# Editing a minibinder against a Verrucomicrobium transcription elongation factor

An arginine, long and positively charged, projects from the middle of a largely helical site on a Verrucomicrobium transcription elongation factor. A 64-residue minibinder is modelled against this site. The structures are computed, and every ranking reflects a prediction about the interface rather than a measurement of binding.

Target sequence, possibly one domain of the protein: MNKEAVIQEIIAALTAQVEAYHRAARDAYAAATDPGSRAENKYDTRSLEASYLARGQAMRVAETEEALVAYRALRCRPLEAGEPAALGALVQLTGPEGVSCYFLGPTAGGTEVQHEGREILVITPSSPLGQLLVGAKVGSQVVLPGGRSGQRSQVVAVL

Starting binder: SLAEKLRKEYKAKLKEFREAIEEANEIEDPEEQQERAPEVFEQQLELREIYKKIEAALKAEAAQ

Computed backbone of the complex, before any changes:
């Protein structure tokens, strides 16, 4: 597993999100300012609704670009054997339902990427799962959120 | 560094943009909404331009 390649996949996923949000923002802005949709009176809410949508999508562009900056500035070093998981770590676990892979990132938790045929989920250190994984070492046992009662997953790699 | 200065500028502009959005969301008059829309759209474009400069600066630093 190549940590730099995983970070580049995260950047690619966020870039695709920015482009999608930007297209949606531009489409909504065009609808909000179209002369054909000009308000006939103050009770005609069509332009209001289009404007609200446009602003929402524009904010998502800005927030996602802020996340992109964080990932482009992120510097991750190779971890030594036995080092605990922390921000910038890639953590692999095994459990009853197979292998799970997580990247402890500064932001954009919930982003999913593919690397070498394996799905990797971005989580933040402050998230419930992130709090369980920060400090974990190879051999650590954890109970993943949403897992069945009494089932444990074991950390098999921290990179 | 240039990237650090641009990131600070971006953060300040993002705060202004968020405030502008909050103000625009309070407008109830559709004609007033249409009149305000160009200003908000221009702020979005400014943010995207700052982001592009940050991206370029970070890529240049990585190439050294």
């Amino acid at each position: 597993m190549n940590k730099e390649a995983v970070i580049q996949e995260i950047i690619a996923a966020l870039t695709a999100q920015v482009e999608a949000y930007h297209r949606a923002a531009r489409d909504a802005y065009a609808a909000a300012t179209d002369p054909g949709s000009r308000a006939e009176n103050k009770y005609d809410t069509r332009s209001l609704e289009a404007s609200y949508l446009a602003r929402g999508q524009a904010m998502r562009v800005a927030e996602t670009e802020e996340a992109l900056v964080a990932y482009r500035a992120l510097r991750c070093r190779p971890l030594e054997a036995g080092e605990p998981a922390a921000l910038g770590a890639l953590v692999q676990l095994t459990g009853p339902e197979g292998v799970s892979c997580y990247f402890l990132g500064p932001t954009a938790g919930g982003t999913e990427v593919q690397h070498e045929g394996r799905e990797i989920l971005v989580i933040t250190p402050s998230s419930p799962l992130g709090q369980l994984l920060v400090g974990a070492k190879v051999g650590s046992q954890v109970v993943l959120p949403g897992g069945r009662s009494g089932q444990r997953s074991q950390v098999v790699a921290v990179l | 560094s240039l990237a650090e200065k641009l990131r600070k500028e971006y953060k300040a502009k993002l705060k202004e943009f968020r405030e502008a959005i909050e103000e625009a969301n309070e407008i109830e008059d559709p004609e007033e909404q249409q009149e305000r829309a160009p200003e908000v759209f221009e702020q979005q474009l400014e943010l995207r331009e700052i982001y592009k400069k940050i991206e370029a600066a970070l890529k240049a630093e990585a190439a050294q």

That arginine is the target's R55. To one side lie the target's Y29 and S47; to the other, a helix runs past M59 and E66 toward V69 and R72. The binder meets this surface with two helices. Each mutant is made from the running best, initially the starting binder, and compared with it.

## Y10->F/F17->H/L58->M

This mutant ranks lower and is set aside. In the binder's first helix, F10 lacks the hydroxyl that hydrogen-bonded to the target's A62 backbone, and H17 only grazes the target's A58 and A62, where phenylalanine packed against both and M59. In the second helix, M58 keeps the target's R72 but loses A73. Any of these changes could contribute.

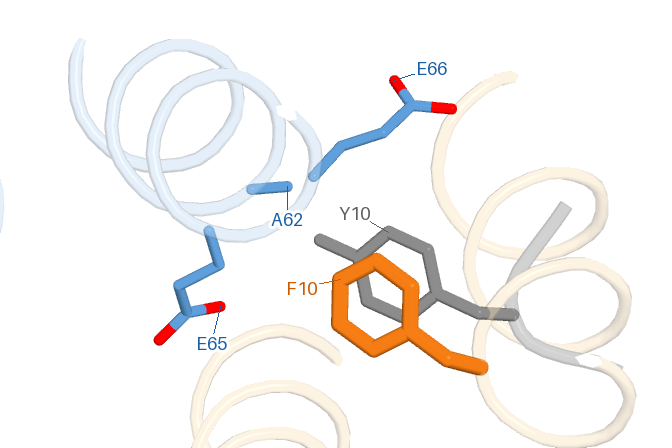
Y10->F near the target's A62, E65 and E66, with the old side chain gray, the new one orange and target residues blue. Throughout, dashed lines are the polar contacts of just the one model drawn; the discussion ignores those that don't recur across predictions.

## Y51->F

Y51->F ranks higher and becomes the running best. Either ring packs from the second helix against the target's E65, L68 and V69, and the binder's Y10 now gains a hydrogen bond to target E65. This partly nonpolar patch probably suits a ring without a hydroxyl, which is costly to shield from water.

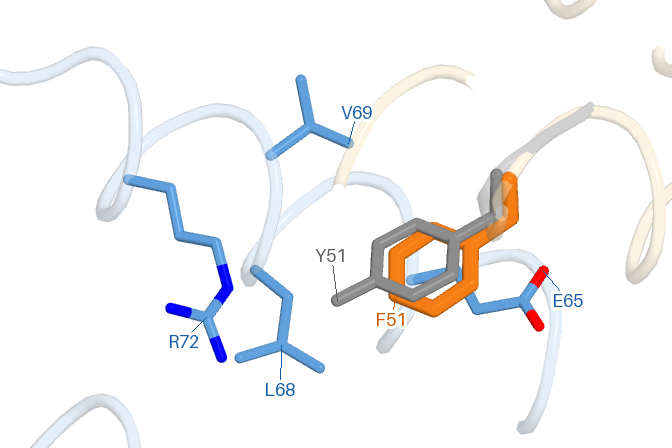
Y51->F with the target's E65, L68, V69 and R72.

## K59->I

The ranking rises with K59->I, which is carried forward. Lysine, late in the second helix, held a positive charge close to the target's R72. Isoleucine packs against that arginine instead, and the binder's L58 gains contact with target V69. The likely benefit is an exchange of repulsion for nonpolar contact.

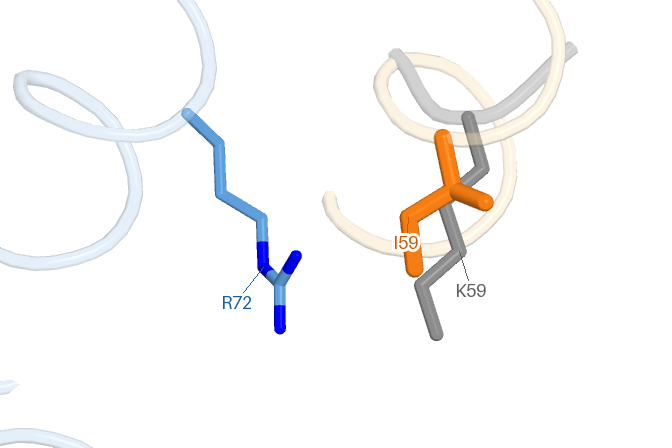
K59->I beside the target's R72.

## L58->F

This edit ranks far lower. Leucine packed against the target's V69, R72 and A73; phenylalanine loses V69, and the binder's neighbouring I59 loses R72. The larger, rigid ring seems to fit this spot poorly, so L58 stays.

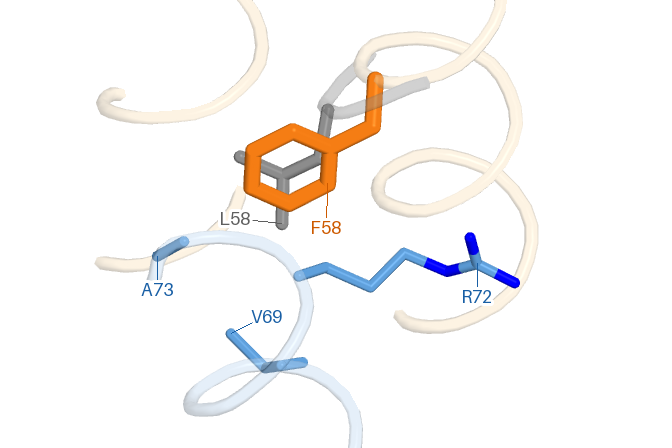
L58->F with the target's V69, R72 and A73.

## I59->R

With I59->R the design ranks lower, and isoleucine is retained. The new arginine finds no lasting partner where isoleucine packed on the target's R72, and the binder's L58 slips off target V69. Both lysine and arginine trail isoleucine here, consistent with a positive charge being unwelcome beside R72.

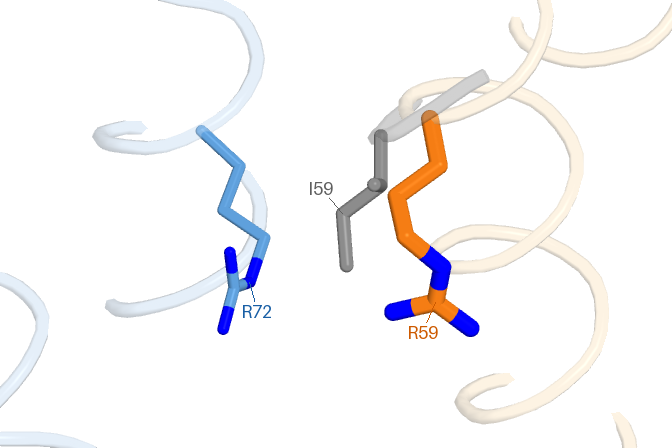
I59->R beside the target's R72.

## K11->L

K11->L ranks lower and is dropped. This first-helix lysine had no stable target contact, and leucine merely brushes the target's E66. Meanwhile the binder's R18, which pairs with E66 in the running best, loses that salt bridge. Removing a positive charge near an acidic surface may be the cost.

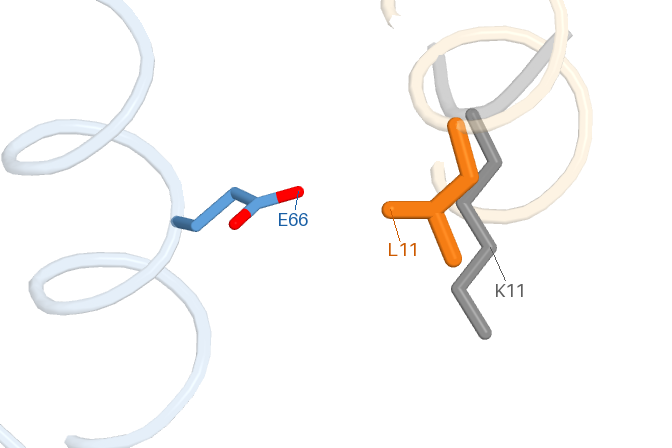
K11->L near the target's E66.

## F17->Q/P38->L/R48->K

Together these edits rank far lower. The binder's Q17 scarcely reaches target A58, where phenylalanine covered A58 and M59. In the second helix, R48 formed salt bridges with the target's E19 and E65 and packed on H22 and V61; lysine keeps only H22. The binder's L38 does pack on target Y29, which proline hardly touched, but the combination is discarded, with no single edit identifiable as the cause.

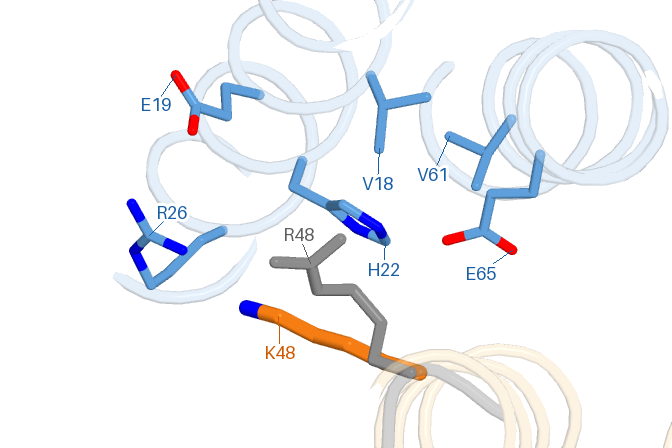
R48->K with the target's V18, E19, H22, R26, V61 and E65.

## R48->L

On its own, R48->L ranks far lower. Leucine still touches the target's H22 but gives up V61 and the salt bridges to E19 and E65. A short aliphatic side chain probably cannot span this polar stretch or offer it any hydrogen bonds. Arginine stays.

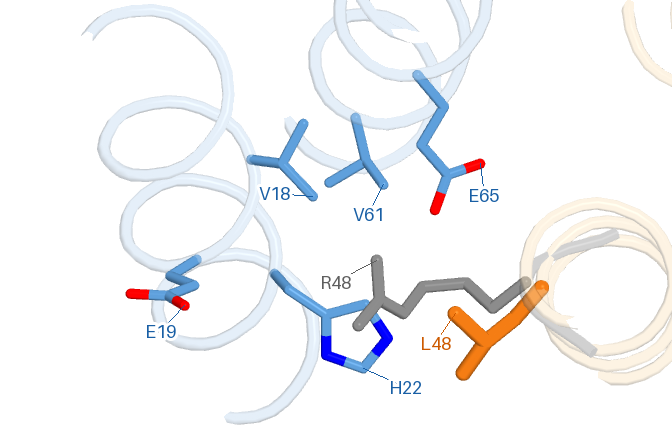
R48->L with the target's V18, E19, H22, V61 and E65.

## F51->K

Lysine at position 51 ranks far lower and is rejected. Phenylalanine packed on the target's E65, L68 and V69, but this mutant cannot be placed on the target with confidence, so its contacts cannot be read. Since tyrosine and phenylalanine both seat here, a broad nonpolar surface is probably what lysine lacks.

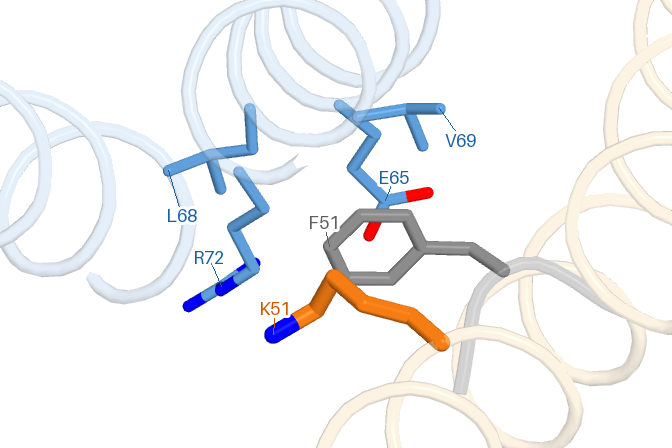
F51->K with the target's E65, L68, V69 and R72.

## A24->L/Q33->R/Q34->E

This mutant ranks far lower and is not kept. The binder shifts: L24 packs on target L53, where alanine met R55, and R33 only skims target A50, where glutamine packed on L48 and hydrogen-bonded to R55. The binder's E34 bonds to target S47 but loses glutamine's backbone bonds to target A32 and A39, and sits near the like-charged target D44. The binder's I21 and N25 also let go of R55, so the combination may fail by dislodging the residues around that arginine.

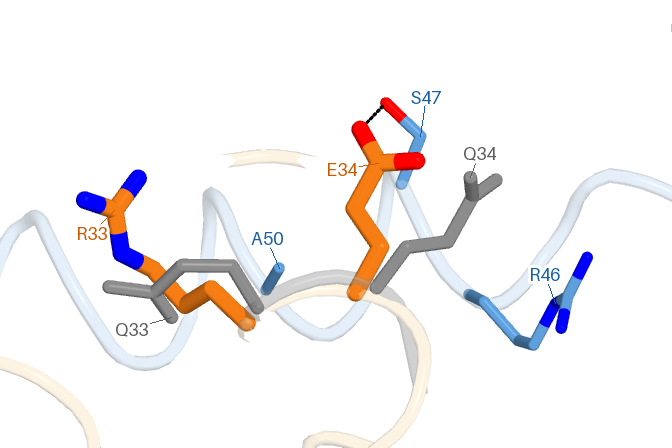
Q34->E and Q33->R with the target's R46, S47 and A50, the old binder overlaid on the new pose.

## Q34->H/P38->L/R48->Y

These edits leave the ranking about level, so the running best stands. The binder moves again. Its H34 packs on target A32 without glutamine's backbone bonds, L38 covers the target's Y29 and T33, and Y48 keeps target H22 without arginine's salt bridges. Gains and losses may cancel, though their shares cannot be separated.

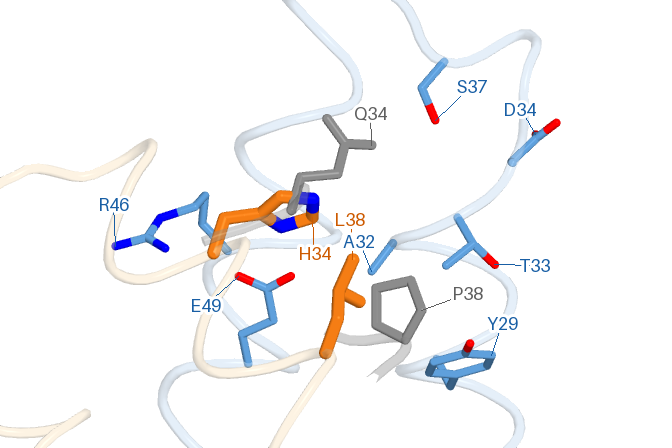
Q34->H and P38->L with the target's Y29, A32, T33, D34, S37, R46 and E49.

## L45->V

L45->V ranks much the same and is not adopted. This second-helix leucine only brushed the target's H22, and the shorter valine makes no lasting contact. The position appears peripheral.

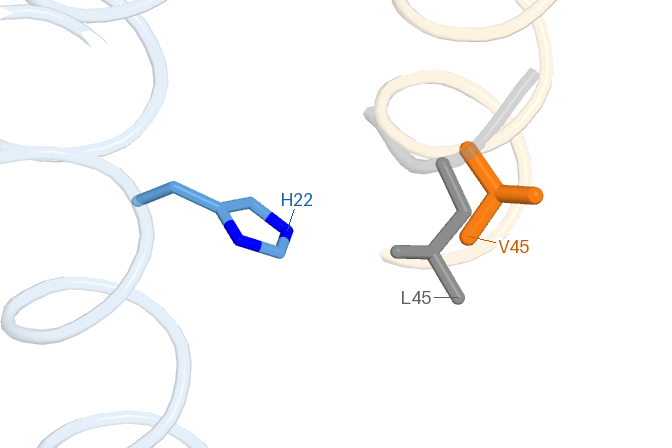
L45->V near the target's H22.

## A24->D

The ranking hardly moves with A24->D, and alanine stays. Both side chains pack from the first helix against the target's R55. Aspartate forms no salt bridge in the model, a reminder that placing opposite charges close together does not guarantee a productive pair.

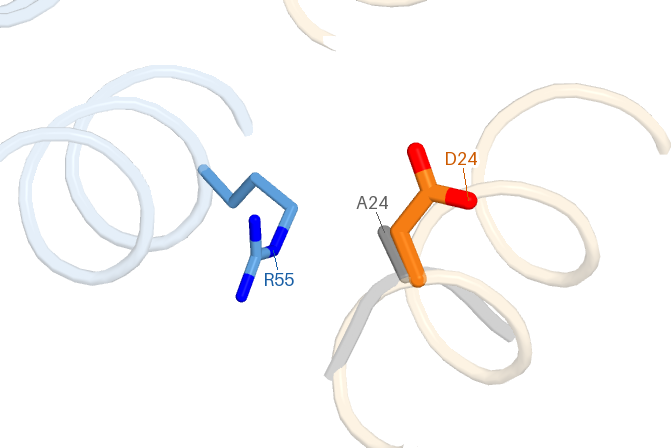
A24->D beside the target's R55.

## R18->E

Reversing this first-helix charge ranks far lower, so R18 remains. Glutamate still packs on the target's M59 but cannot form arginine's salt bridge with E66. It also brings a negative charge toward the target's E63 and E66, which plausibly adds repulsion to the lost attraction.

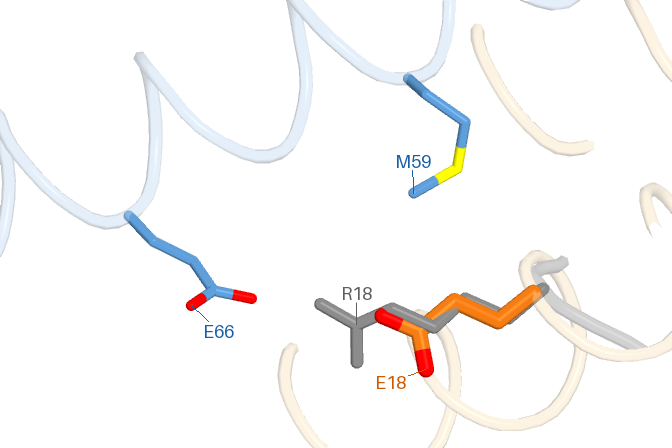
R18->E with the target's M59 and E66.

## L14->E

L14->E ranks about even and is not carried forward. Leucine packed from the first helix on the target's E66; glutamate puts a like charge beside it, and the binder's R18 loses its bridge to E66. The contacts do not explain this tolerance, but they suggest that losing the bridge is not the whole reason R18->E fares so poorly.

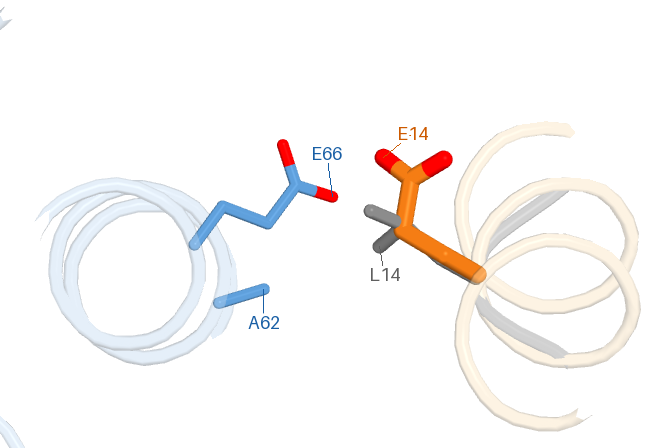
L14->E with the target's A62 and E66.

## E35->M

The rank is essentially unchanged by E35->M, and glutamate stays. Neither side chain holds a contact with the target from this second-helix position, so the added nonpolar surface apparently has nothing to pack against.

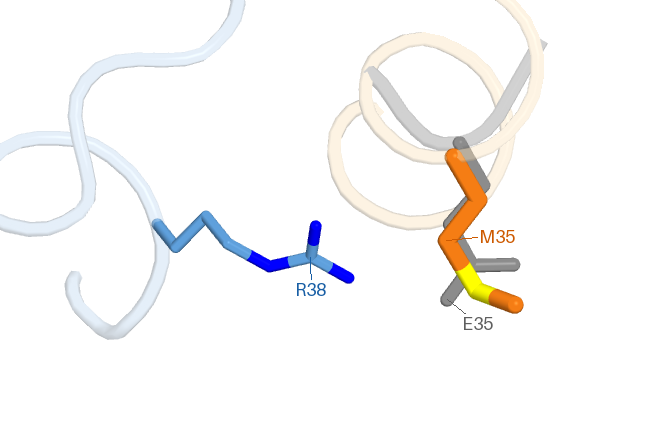
E35->M near the target's R38.

## I21->Y/Q34->H/A37->N

This combination ranks higher and becomes the running best. The binder's Y21 packs on the target's R55 and M59, as isoleucine did. H34 gives up glutamine's backbone bonds but packs on the target's A32, S47, L48 and S51, hydrogen-bonding to both serines. N37 trades alanine's contact with target Y29 for packing and hydrogen bonds with S51 and R55.

Histidine and asparagine can each donate and accept hydrogen bonds, which suits a patch of hydroxyls beside an arginine. That network is a plausible source of the gain, but credit belongs to the set: H34 appeared earlier, with other edits, without the serine bonds or a rise in rank.

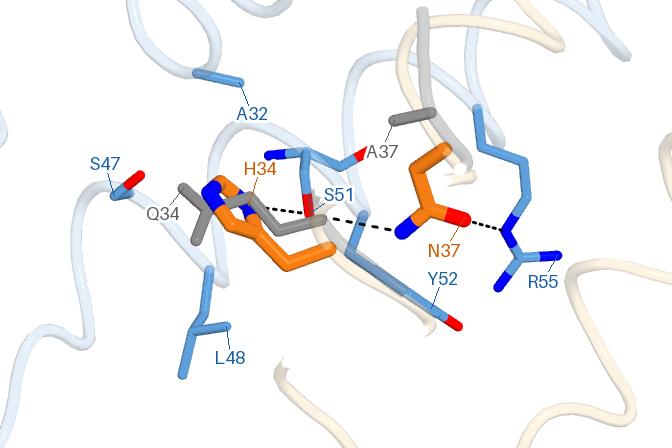
Q34->H and A37->N with the target's A32, S47, L48, S51, Y52 and R55, the old binder overlaid on the new pose.

## R48->Y

R48->Y ranks on a par with the running best, which keeps arginine. Tyrosine packs on the target's H22 but loses the hydrogen bond to it and the salt bridges to E19 and E65. The binder's Y10 and Q44 pick up hydrogen bonds to E65, perhaps compensating. Charge is thus dispensable here, and the contrast with leucine suggests that a large side chain with a polar tip can serve.

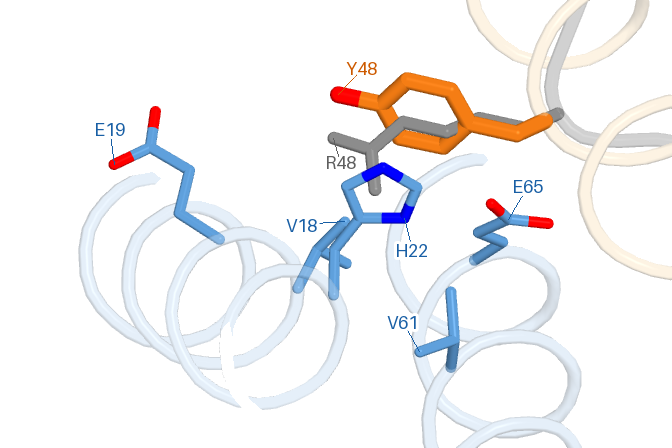
R48->Y with the target's V18, E19, H22, V61 and E65.

## Y10->F/R48->Y/I59->R

This mutant ranks far lower and is set aside. The binder's F10 packs on the target's E65, E66 and V69 but loses tyrosine's bond to the E66 backbone. Y48 replaces arginine's salt bridges with a hydrogen bond to target E19, and R59 loses isoleucine's packing on target R72. I59->R ranked lower alone in an earlier design, making it a suspect. F10 also lacks the hydroxyl that may have compensated for Y48, although Y10->F is never tested alone.

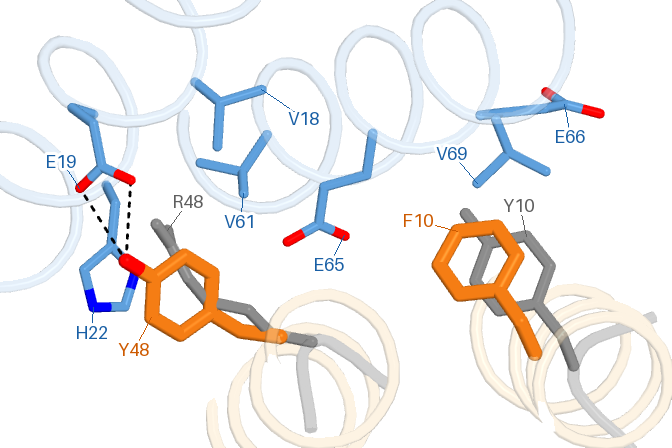
R48->Y and Y10->F with the target's V18, E19, H22, V61, E65, E66 and V69.

## The final design

The overall best carries I21->Y/Q34->H/A37->N/Y51->F/K59->I. It ranks far higher than the starting binder, and its interface is predicted with confidence.

Final binder: SLAEKLRKEYKAKLKEFREAYEEANEIEDPEEQHERNPEVFEQQLELREIFKKIEAALIAEAAQ

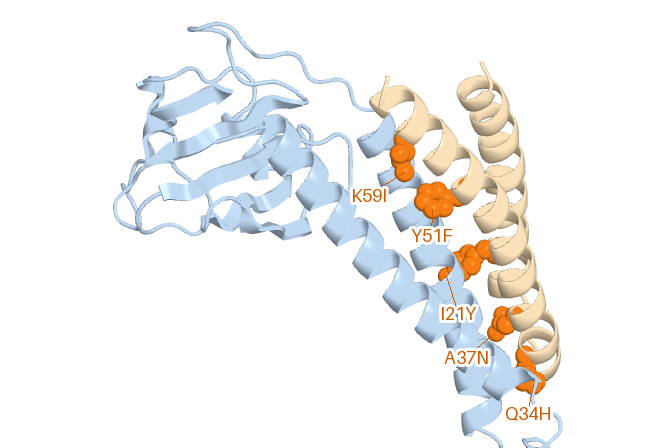
The final complex, with the target pale blue, the binder pale orange and side chains that differ from the start as orange spheres.

## What this target wants

Along the target's L68, V69, R72 and A73, the predictions favor well-fitted nonpolar side chains on the binder: phenylalanine at 51, leucine at 58 and isoleucine at 59. They disfavor lysine at 51, the bulkier phenylalanine at 58 and a positive charge at 59.

Facing the target's glutamates, they favor keeping the binder's R18 and K11, and glutamate at 18 is especially costly. Binder position 48 takes arginine or tyrosine against the target's H22, but not leucine. The binder's Y10 and F17 are worth retaining for a backbone hydrogen bond and nonpolar packing respectively, though they are changed only alongside other edits.

Around the target's S47, S51 and R55, the predictions favor the binder's Y21, H34 and N37 as a group, combining ring packing with uncharged hydrogen-bonding side chains. Binder positions 14, 24, 35 and 45 tolerate the single edits tried but gain nothing from them. The best prospects for predicted binding lie in preserving both the polar network around R55 and the nonpolar fit beside V69.